Designing a minibinder for a Marinimicrobia T9SS sorting domain

The target is a T9SS type A sorting domain-containing protein from a Marinimicrobia bacterium.

Target sequence: MSDVDCHGQETRHDTIVVKSFPNKILKVMSNPLNPKTRLELFLDGNHQVSLDVFDLLGRWSSSIIKVPLPSGKHIVPFNSKTLPSGLYFLVLKLDGQIAVTEKITLLK

Starting binder sequence: MIRRIKIEGVTFELELTPNEIKLRLLKRENPNKSERYLRRLARRLIDEVEKITSDQETIFLIVIMFREIMLRQ

The two are predicted to dock like this:
């Protein structure tokens, strides 16, 4: 019903829901890292996986992987050489849905 | 718990339960998607959410959800 505005944008509802999980899916082997670590993913099924790095204001910084992966354990090397020292978040998405966030500290 | 957060002509409804975070865009007057604009709104969003929770991971997750919604519009 609220769809009229001469100079403002009409805004529709959009919703994101994130369900809390115990973090059994993503393990960061070295935190803080300098500048490398291994990431371990533990998948309960086949998923389209994306793992990305964000700064504290939610700005995307880099992609670590974006691939389909089968059930099981996966080892993903991560090298933060191109990122400034500081605090970041890893965000794991499974099938387009945020599954895990993990705060990491990058040392140089 | 449910709160409405209004920032510069953007209104969100935030629902926090022990197992779930739900963020819903209710109104948006400014269609700007520039990083400068989104960063400014993200800082204000953080200020508002810090009145509700001190959990940094929850605050960050809400910021990511906010950005995804704003960029989809």
């Amino acid at each position: 019903m609220s769809d009229v505005d001469c100079h403002g944008q009409e805004t529709r509802h959009d919703t994101i829901v994130v369900k809390s999980f115990p973090n059994k899916i993503l393990k960061v082997m070295s935190n803080p890292l300098n500048p490398k670590t291994r990431l371990e993913l533990f998948l309960d099924g086949n998923h389209q996986v994306s793992l990305d790095v964000f700064d504290l204001l939610g700005r995307w910084s880099s992609s670590i992987i974006k691939v389909p992966l089968p059930s099981g354990k996966h080892i993903v090397p991560f090298n933060s050489k191109t990122l400034p020292s500081g605090l970041y978040f890893l965000v794991l998405k499974l099938d387009g849905q945020i599954a895990v966030t993990e705060k990491i500290t990058l040392l140089k | 718990m449910i709160r409405r957060i209004k920032i510069e002509g953007v209104t969100f409804e935030l629902e926090l339960t022990p197992n779930e975070i739900k963020l819903r865009l209710l109104k948006r007057e400014n269609p700007n998607k520039s990083e400068r604009y989104l960063r400014r709104l993200a800082r204000r969003l953080i200020d508002e959410v810090e009145k509700i929770t001190s959990d940094q991971e929850t605050i960050f997750l809400i910021v990511i959800m906010f950005r995804e919604i704003m960029l989809r519009q």

Every structure and binding effect described here is computed, not measured.

The first mutant changes binder Lys6 to Arg and scores level with the starting design, which remains the incumbent. Neither side chain at this first-strand position keeps in contact with the target, and both carry the same charge.

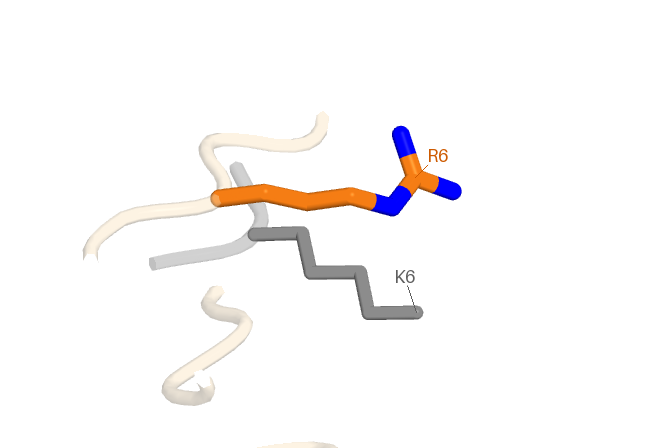
Lys6 to Arg, with no target residue near enough to draw; close-ups show old side chains in gray, new ones in orange and target residues in blue. In every panel, a dashed line is a polar contact in that particular model; some don't hold up in repeat predictions, and the text doesn't count them.

With Phe60 to Tyr, Met65 to Leu and Glu68 to Ile, predicted binding is far weaker. All three sit on the binder's second helix. In the incumbent, Phe60 rests against target Phe54, Phe89, Val91 and Thr101, Met65 covers target Ile16 and Val18, and Glu68 forms a salt bridge with target Lys93. The mutant cannot be placed reliably, so an added hydroxyl in a greasy patch and the missing charge pair are only possible causes.

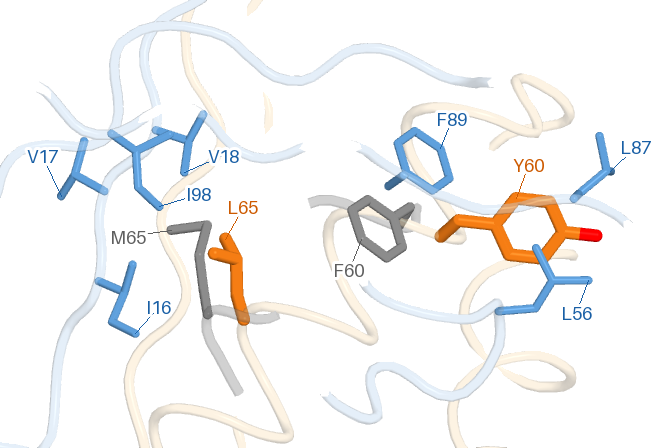
Phe60 to Tyr and Met65 to Leu, with target Ile16, Val18, Leu87 and Phe89.

Glu57 to Asp, Val63 to Phe and Arg67 to Leu, on the same helix, together score far below the incumbent. The original residues meet target Phe89, Leu57 and the Leu57–Arg59 loop, respectively. Leucine cannot reproduce the hydrogen bonds from Arg67 to that loop's backbone, and phenylalanine may crowd it, but no dependable model of the complex emerges to confirm either idea.

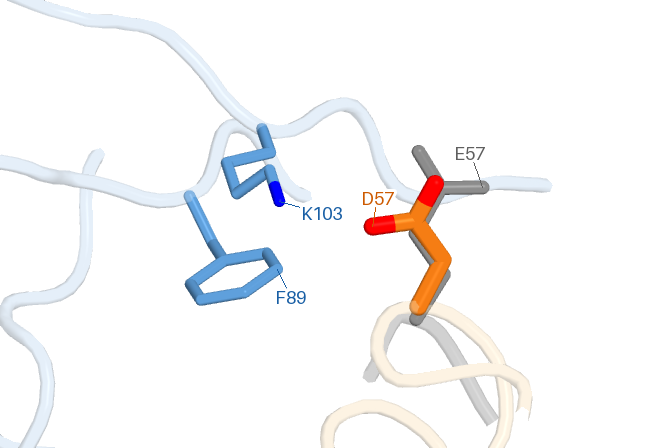
Glu57 to Asp, with target Phe89 and Lys103.

A mutant carrying Arg3 to Glu, Lys27 to Arg and Glu57 to Thr is superior by the score and becomes the incumbent. Position 3 stays clear of the target, and position 27 loses a faint touch on target Thr11. Where Glu57 lay against target Phe89, threonine only grazes Phe89 and Thr101, and the salt bridge from binder Glu68 to target Lys93 disappears. These contacts do not explain the gain.

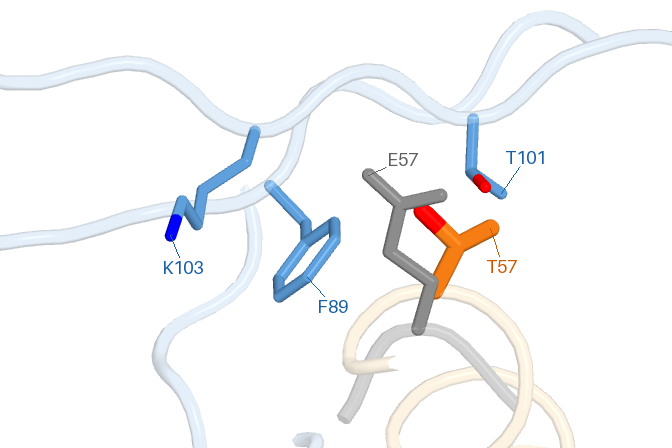
Glu57 to Thr, with target Phe89, Thr101 and Lys103.

Combining Asn19 to Thr, Lys22 to Tyr and Arg72 to Lys is expected to hurt greatly. In the incumbent, the backbone of Asn19 bonds to target Ser20, Lys22 on the third strand lies across target Thr15 and Val17, and Arg72 reaches target Ile16 from the second helix. The mutant's placement is too uncertain to show which substitution matters.

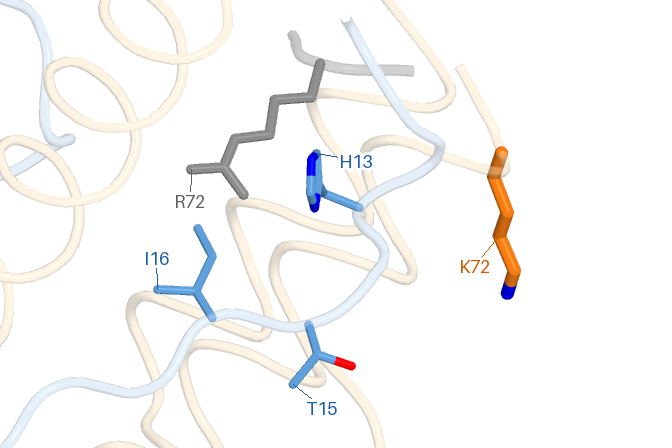
Arg72 to Lys, laid onto the incumbent's pose, with target His13, Thr15 and Ile16.

Ile46 to Arg, alone on the first helix, makes predicted binding much weaker, and the model finds no trustworthy arrangement. Isoleucine only brushes target Leu56 and Leu57. A long, charged side chain probably suits those leucines poorly, or disrupts the binder's own packing.

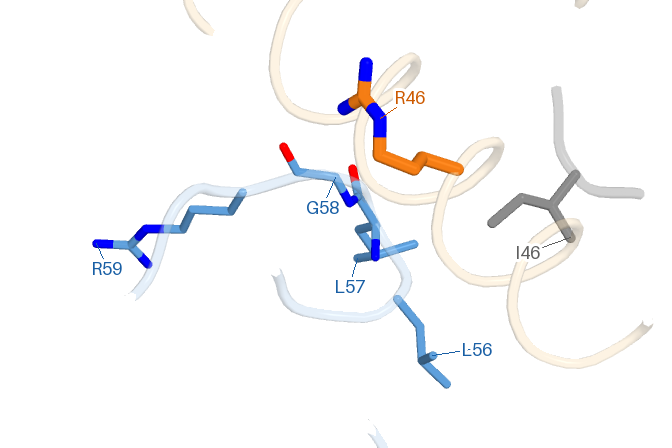
Ile46 to Arg, laid onto the incumbent's pose, with target Leu56, Leu57, Gly58 and Arg59.

Leu25 to Tyr, Ile64 to Val and Ile69 to Glu give a mutant far inferior by the score. Tyr25 keeps the third strand's backbone bond to target Asp14 and adds contact with Ile16, while the smaller Val64 trades target Gly58 and Ile98 for Phe54. Ile69 covered target Asp14 and Ile16, whereas glutamate brings a negative charge up to Asp14. That repulsion may contribute, and binder Glu68 and Arg72 also let go of target Ile16.

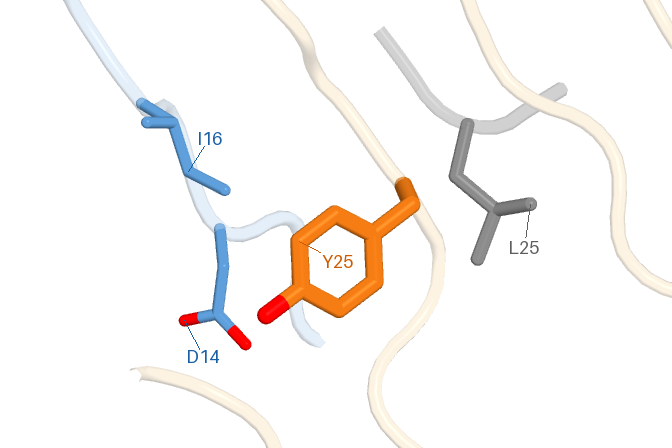
Leu25 to Tyr, with target Asp14 and Ile16.

With Glu20 to Asp, Leu23 to Phe and Ala42 to Arg, the binder scores below the incumbent. The two strand positions retain their contacts, with target Val17 and the Ile16 backbone respectively. On the first helix, Ala42 touched target Leu57, but arginine sits against the positive target Arg59 instead. Binder Glu35 and Arg39 lose contacts with this loop too, so charge repulsion is a plausible contributor.

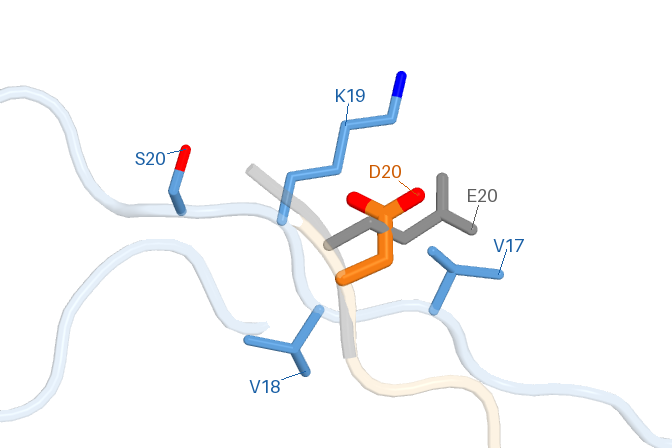
Glu20 to Asp, with target Val17, Val18, Lys19 and Ser20.

Predicted binding is far weaker for Lys22 to Ile, Leu23 to Glu and Arg39 to Ile. The binder docks differently: position 22 leaves target Thr15 and Val17, and position 23 loses its backbone bond to target Ile16, although position 39 still meets target Leu57. A charge replacing the hydrophobic Leu23 may unsettle the pairing between binder and target strands.

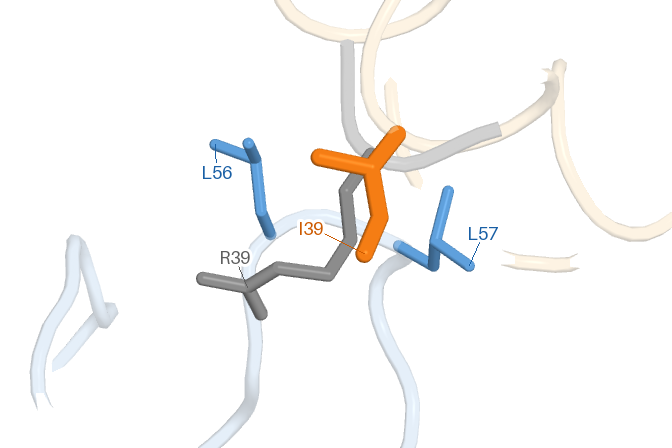
Arg39 to Ile, with the old binder laid onto the new pose, beside target Leu56 and Leu57.

Arg39 to Glu, by itself, is expected to help, and this mutant takes over as incumbent. Arginine on the first helix leaned on target Leu57 while holding a positive charge near target Arg59. Glutamate keeps the leucine contact and forms a salt bridge with Arg59, so turning repulsion into attraction is the likely benefit. The bridge from binder Glu68 to target Lys93 also returns, while a few packing contacts elsewhere lapse.

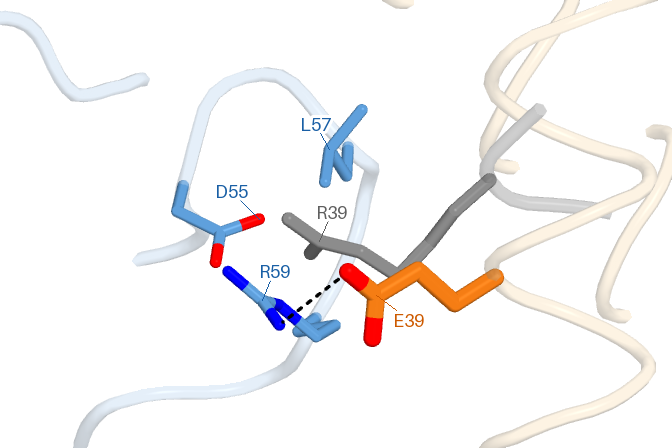
Arg39 to Glu, with target Asp55, Leu57 and Arg59.

Ile7 to Leu, Arg28 to Gln and Ile64 to Tyr jointly score above the incumbent, and all are carried forward. Positions 7 and 28 have no lasting target contact before or after. On the second helix, Ile64 touched target Val91 and Ile98; tyrosine spans target Phe54 and Ile98 and hydrogen-bonds to Lys93, which loses its bridge to binder Glu68. A ring with a polar tip seems suited to a hydrophobic patch edged by lysine, though the substitution is not tested alone.

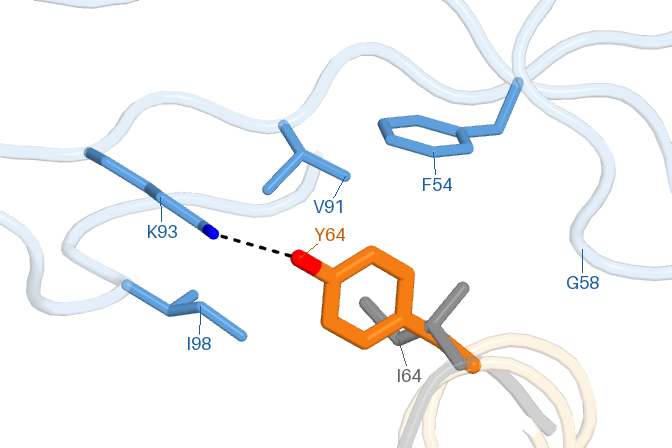
Ile64 to Tyr, with target Phe54, Gly58, Val91, Lys93 and Ile98.

The combination of Leu23 to Gln, Glu39 to Ser and Leu61 to Phe is far inferior by the score. Serine gives up the salt bridge to target Arg59, and Phe61 merely skims target Ile98 where leucine met Thr101. The binder shifts, and positions 19, 21 and 23 lose their backbone bonds to the target strand. Once again, a polar residue at 23 accompanies broken strand pairing.

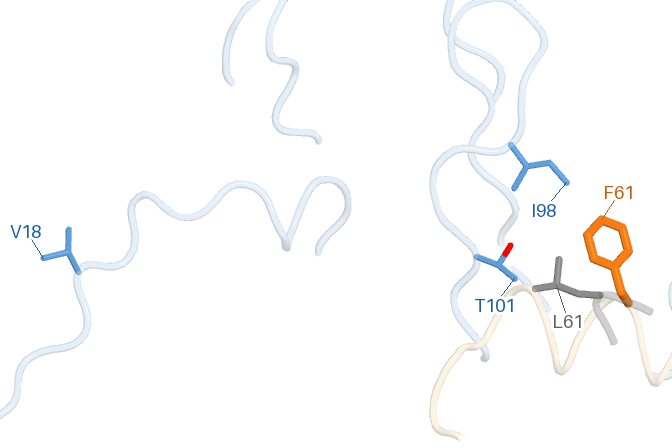
Leu61 to Phe, with target Val18, Ile98 and Thr101.

Glu20 to Trp, Glu39 to Leu and Phe60 to Ile are together expected to hurt badly. Trp20 still lies on target Val17, and Leu39 touches target Leu57 and Arg59 but cannot form a salt bridge. Ile60 keeps target Phe89 and picks up Leu56, while abandoning Phe54, Gly58, Val91 and Thr101. The lost charge pair and the poorer fill of this patch probably both count.

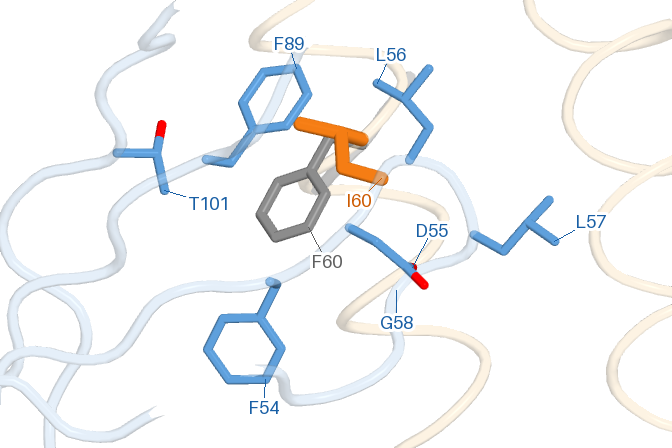
Phe60 to Ile, with target Phe54, Leu56, Gly58, Phe89 and Thr101.

Changing Gln56 to Thr, Leu61 to Ile and Arg67 to His on the second helix leaves predicted binding much weaker. Thr56 makes packing contacts around target Phe89 but loses the hydrogen bond to Lys103, Ile61 moves from target Thr101 to Ile16, and His67 no longer bonds to the target Leu57 backbone. The binder's strand slips two residues along its partner, which suggests that the helix contacts help hold it in register.

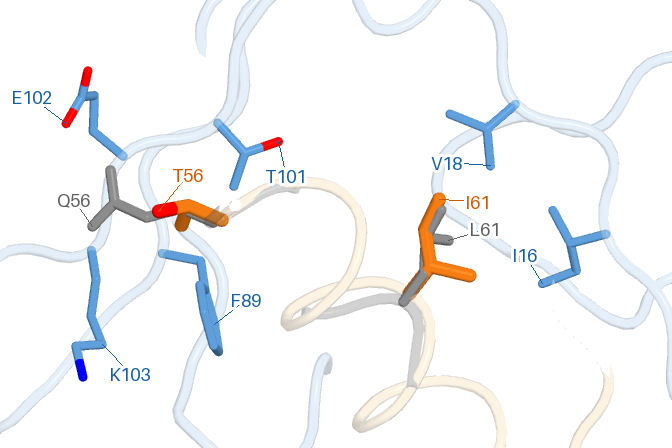
Gln56 to Thr and Leu61 to Ile, with the old binder laid onto the new pose, beside target Ile16, Val18, Phe89, Thr101 and Lys103.

Thr57 to Lys scores about even with the incumbent and is not kept. Threonine rests on target Thr101, whereas lysine only grazes it along with Phe89, Glu102 and Lys103. This position seems to tolerate a long, flexible side chain without profiting from it.

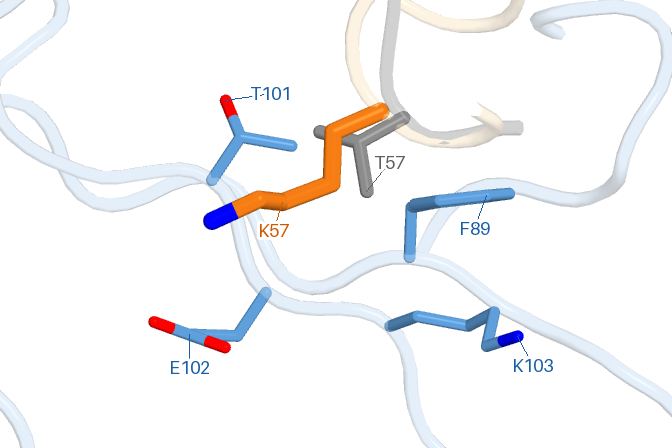
Thr57 to Lys, with target Phe89, Thr101, Glu102 and Lys103.

A mutant with Glu20 to Val, Lys22 to Thr and Phe60 to Met falls far below the incumbent's score. On the strand, Val20 loosens the contact with target Val17 and Thr22 no longer reaches target Thr15. Met60, like isoleucine earlier, meets only target Leu56 and Phe89. Binder Tyr64 gains target Phe89 and Val91, apparently without making up for the losses.

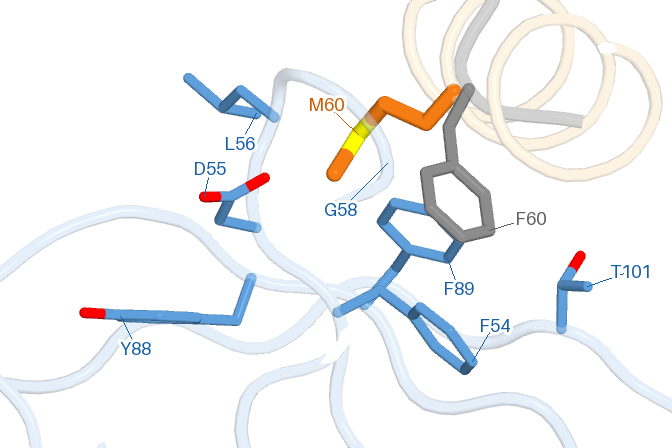
Phe60 to Met, with target Phe54, Leu56, Gly58, Phe89 and Thr101.

For Pro18 to Trp, Leu61 to Ile and Glu68 to Asn, predicted binding is far weaker. In the incumbent, Pro18 sits in a loop just touching target Ser20, while Leu61 and Glu68 contact target Thr101 and Ile16. The mutant has no reliable docking, leaving the cause unresolved.

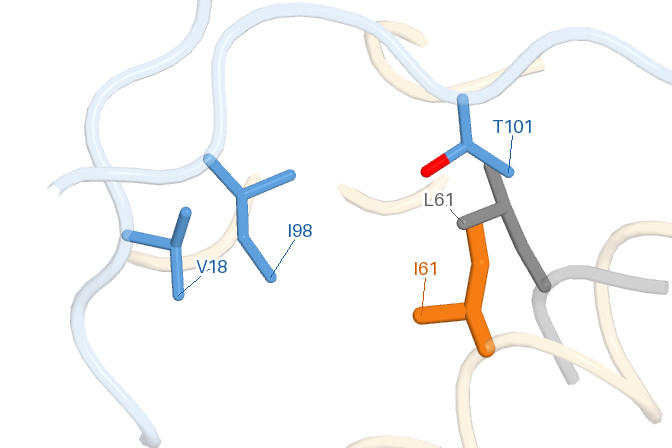
Leu61 to Ile, with target Val18, Ile98 and Thr101.

Pro18 to Phe, Arg67 to Ile and Arg72 to Glu prove much inferior by the score. The binder shifts, with Phe18 off the target and Glu72 brushing target His13 where arginine lay on Ile16. Ile67 contacts target Leu57 but cannot hydrogen-bond to its backbone, a loss that may weaken the hold on that loop.

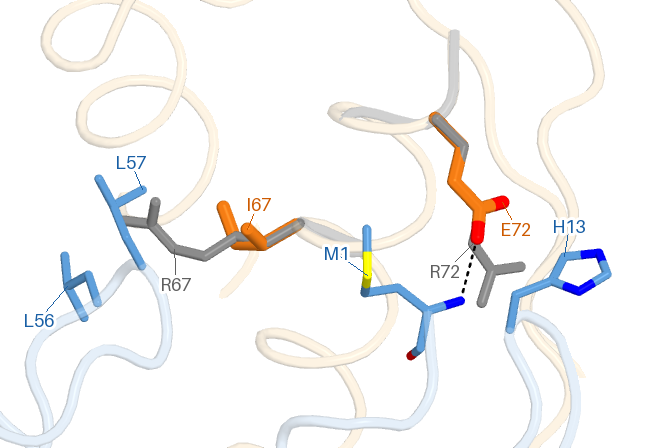
Arg67 to Ile and Arg72 to Glu, with the old binder laid onto the new pose, beside target His13, Leu56 and Leu57.

Substituting Phe60 to Met, Met65 to Ile and Ile69 to Tyr is expected to hurt substantially. Ile65 preserves contact with target Ile16 and Val18, but Met60 retains only target Phe89. Tyr69 keeps target Ile16 and drops Asp14 and Thr15, and binder Leu25 loses its backbone bond to target Asp14. Both the hydrophobic patch and the strand's end appear less well held.

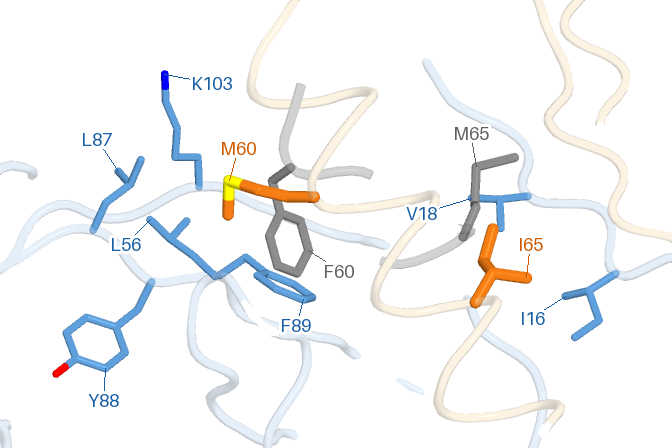
Phe60 to Met and Met65 to Ile, with target Ile16, Val18, Leu56, Leu87 and Phe89.

The best design overall carries Arg3 to Glu, Ile7 to Leu, Lys27 to Arg, Arg28 to Gln, Arg39 to Glu, Glu57 to Thr and Ile64 to Tyr. It scores far above the start, with a confidently modelled interface.

Final binder sequence: MIERIKLEGVTFELELTPNEIKLRLLRQENPNKSERYLERLARRLIDEVEKITSDQTTIFLIVYMFREIMLRQ

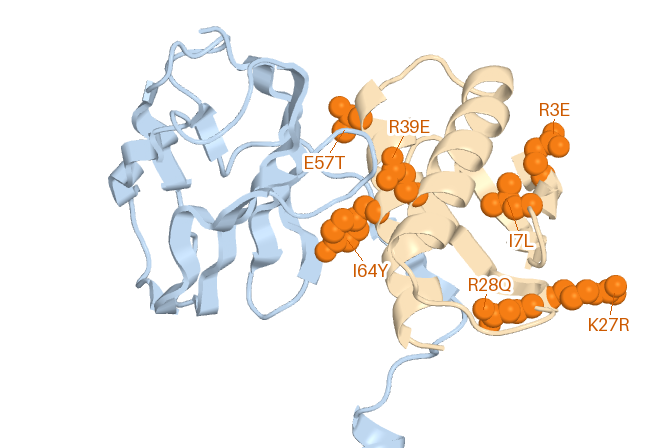
The final complex, with the target pale blue, the binder pale orange and side chains that differ from the start as orange spheres.

The predictions favor a binder whose residues 19, 21, 23 and 25 pair backbone to backbone with target Ser20, Val18, Ile16 and Asp14, with leucine retained at 23. On the second helix, they favor Phe60 filling the patch around target Phe54, Phe89 and Val91, Tyr64 reaching target Lys93, and the hydrophobic Met65 and Ile69 covering target Ile16. At the target's Leu57–Arg59 loop, they favor an acidic residue at binder position 39, the only gain traced to a single substitution, and Arg67 bonding to the backbone.

The clearest thing to avoid is arginine at binder position 46. Mutants that replace Phe60 or Arg67, make position 23 polar, or add like charge beside target Asp14 or Arg59 also score lower, although each carries other substitutions that may share the responsibility.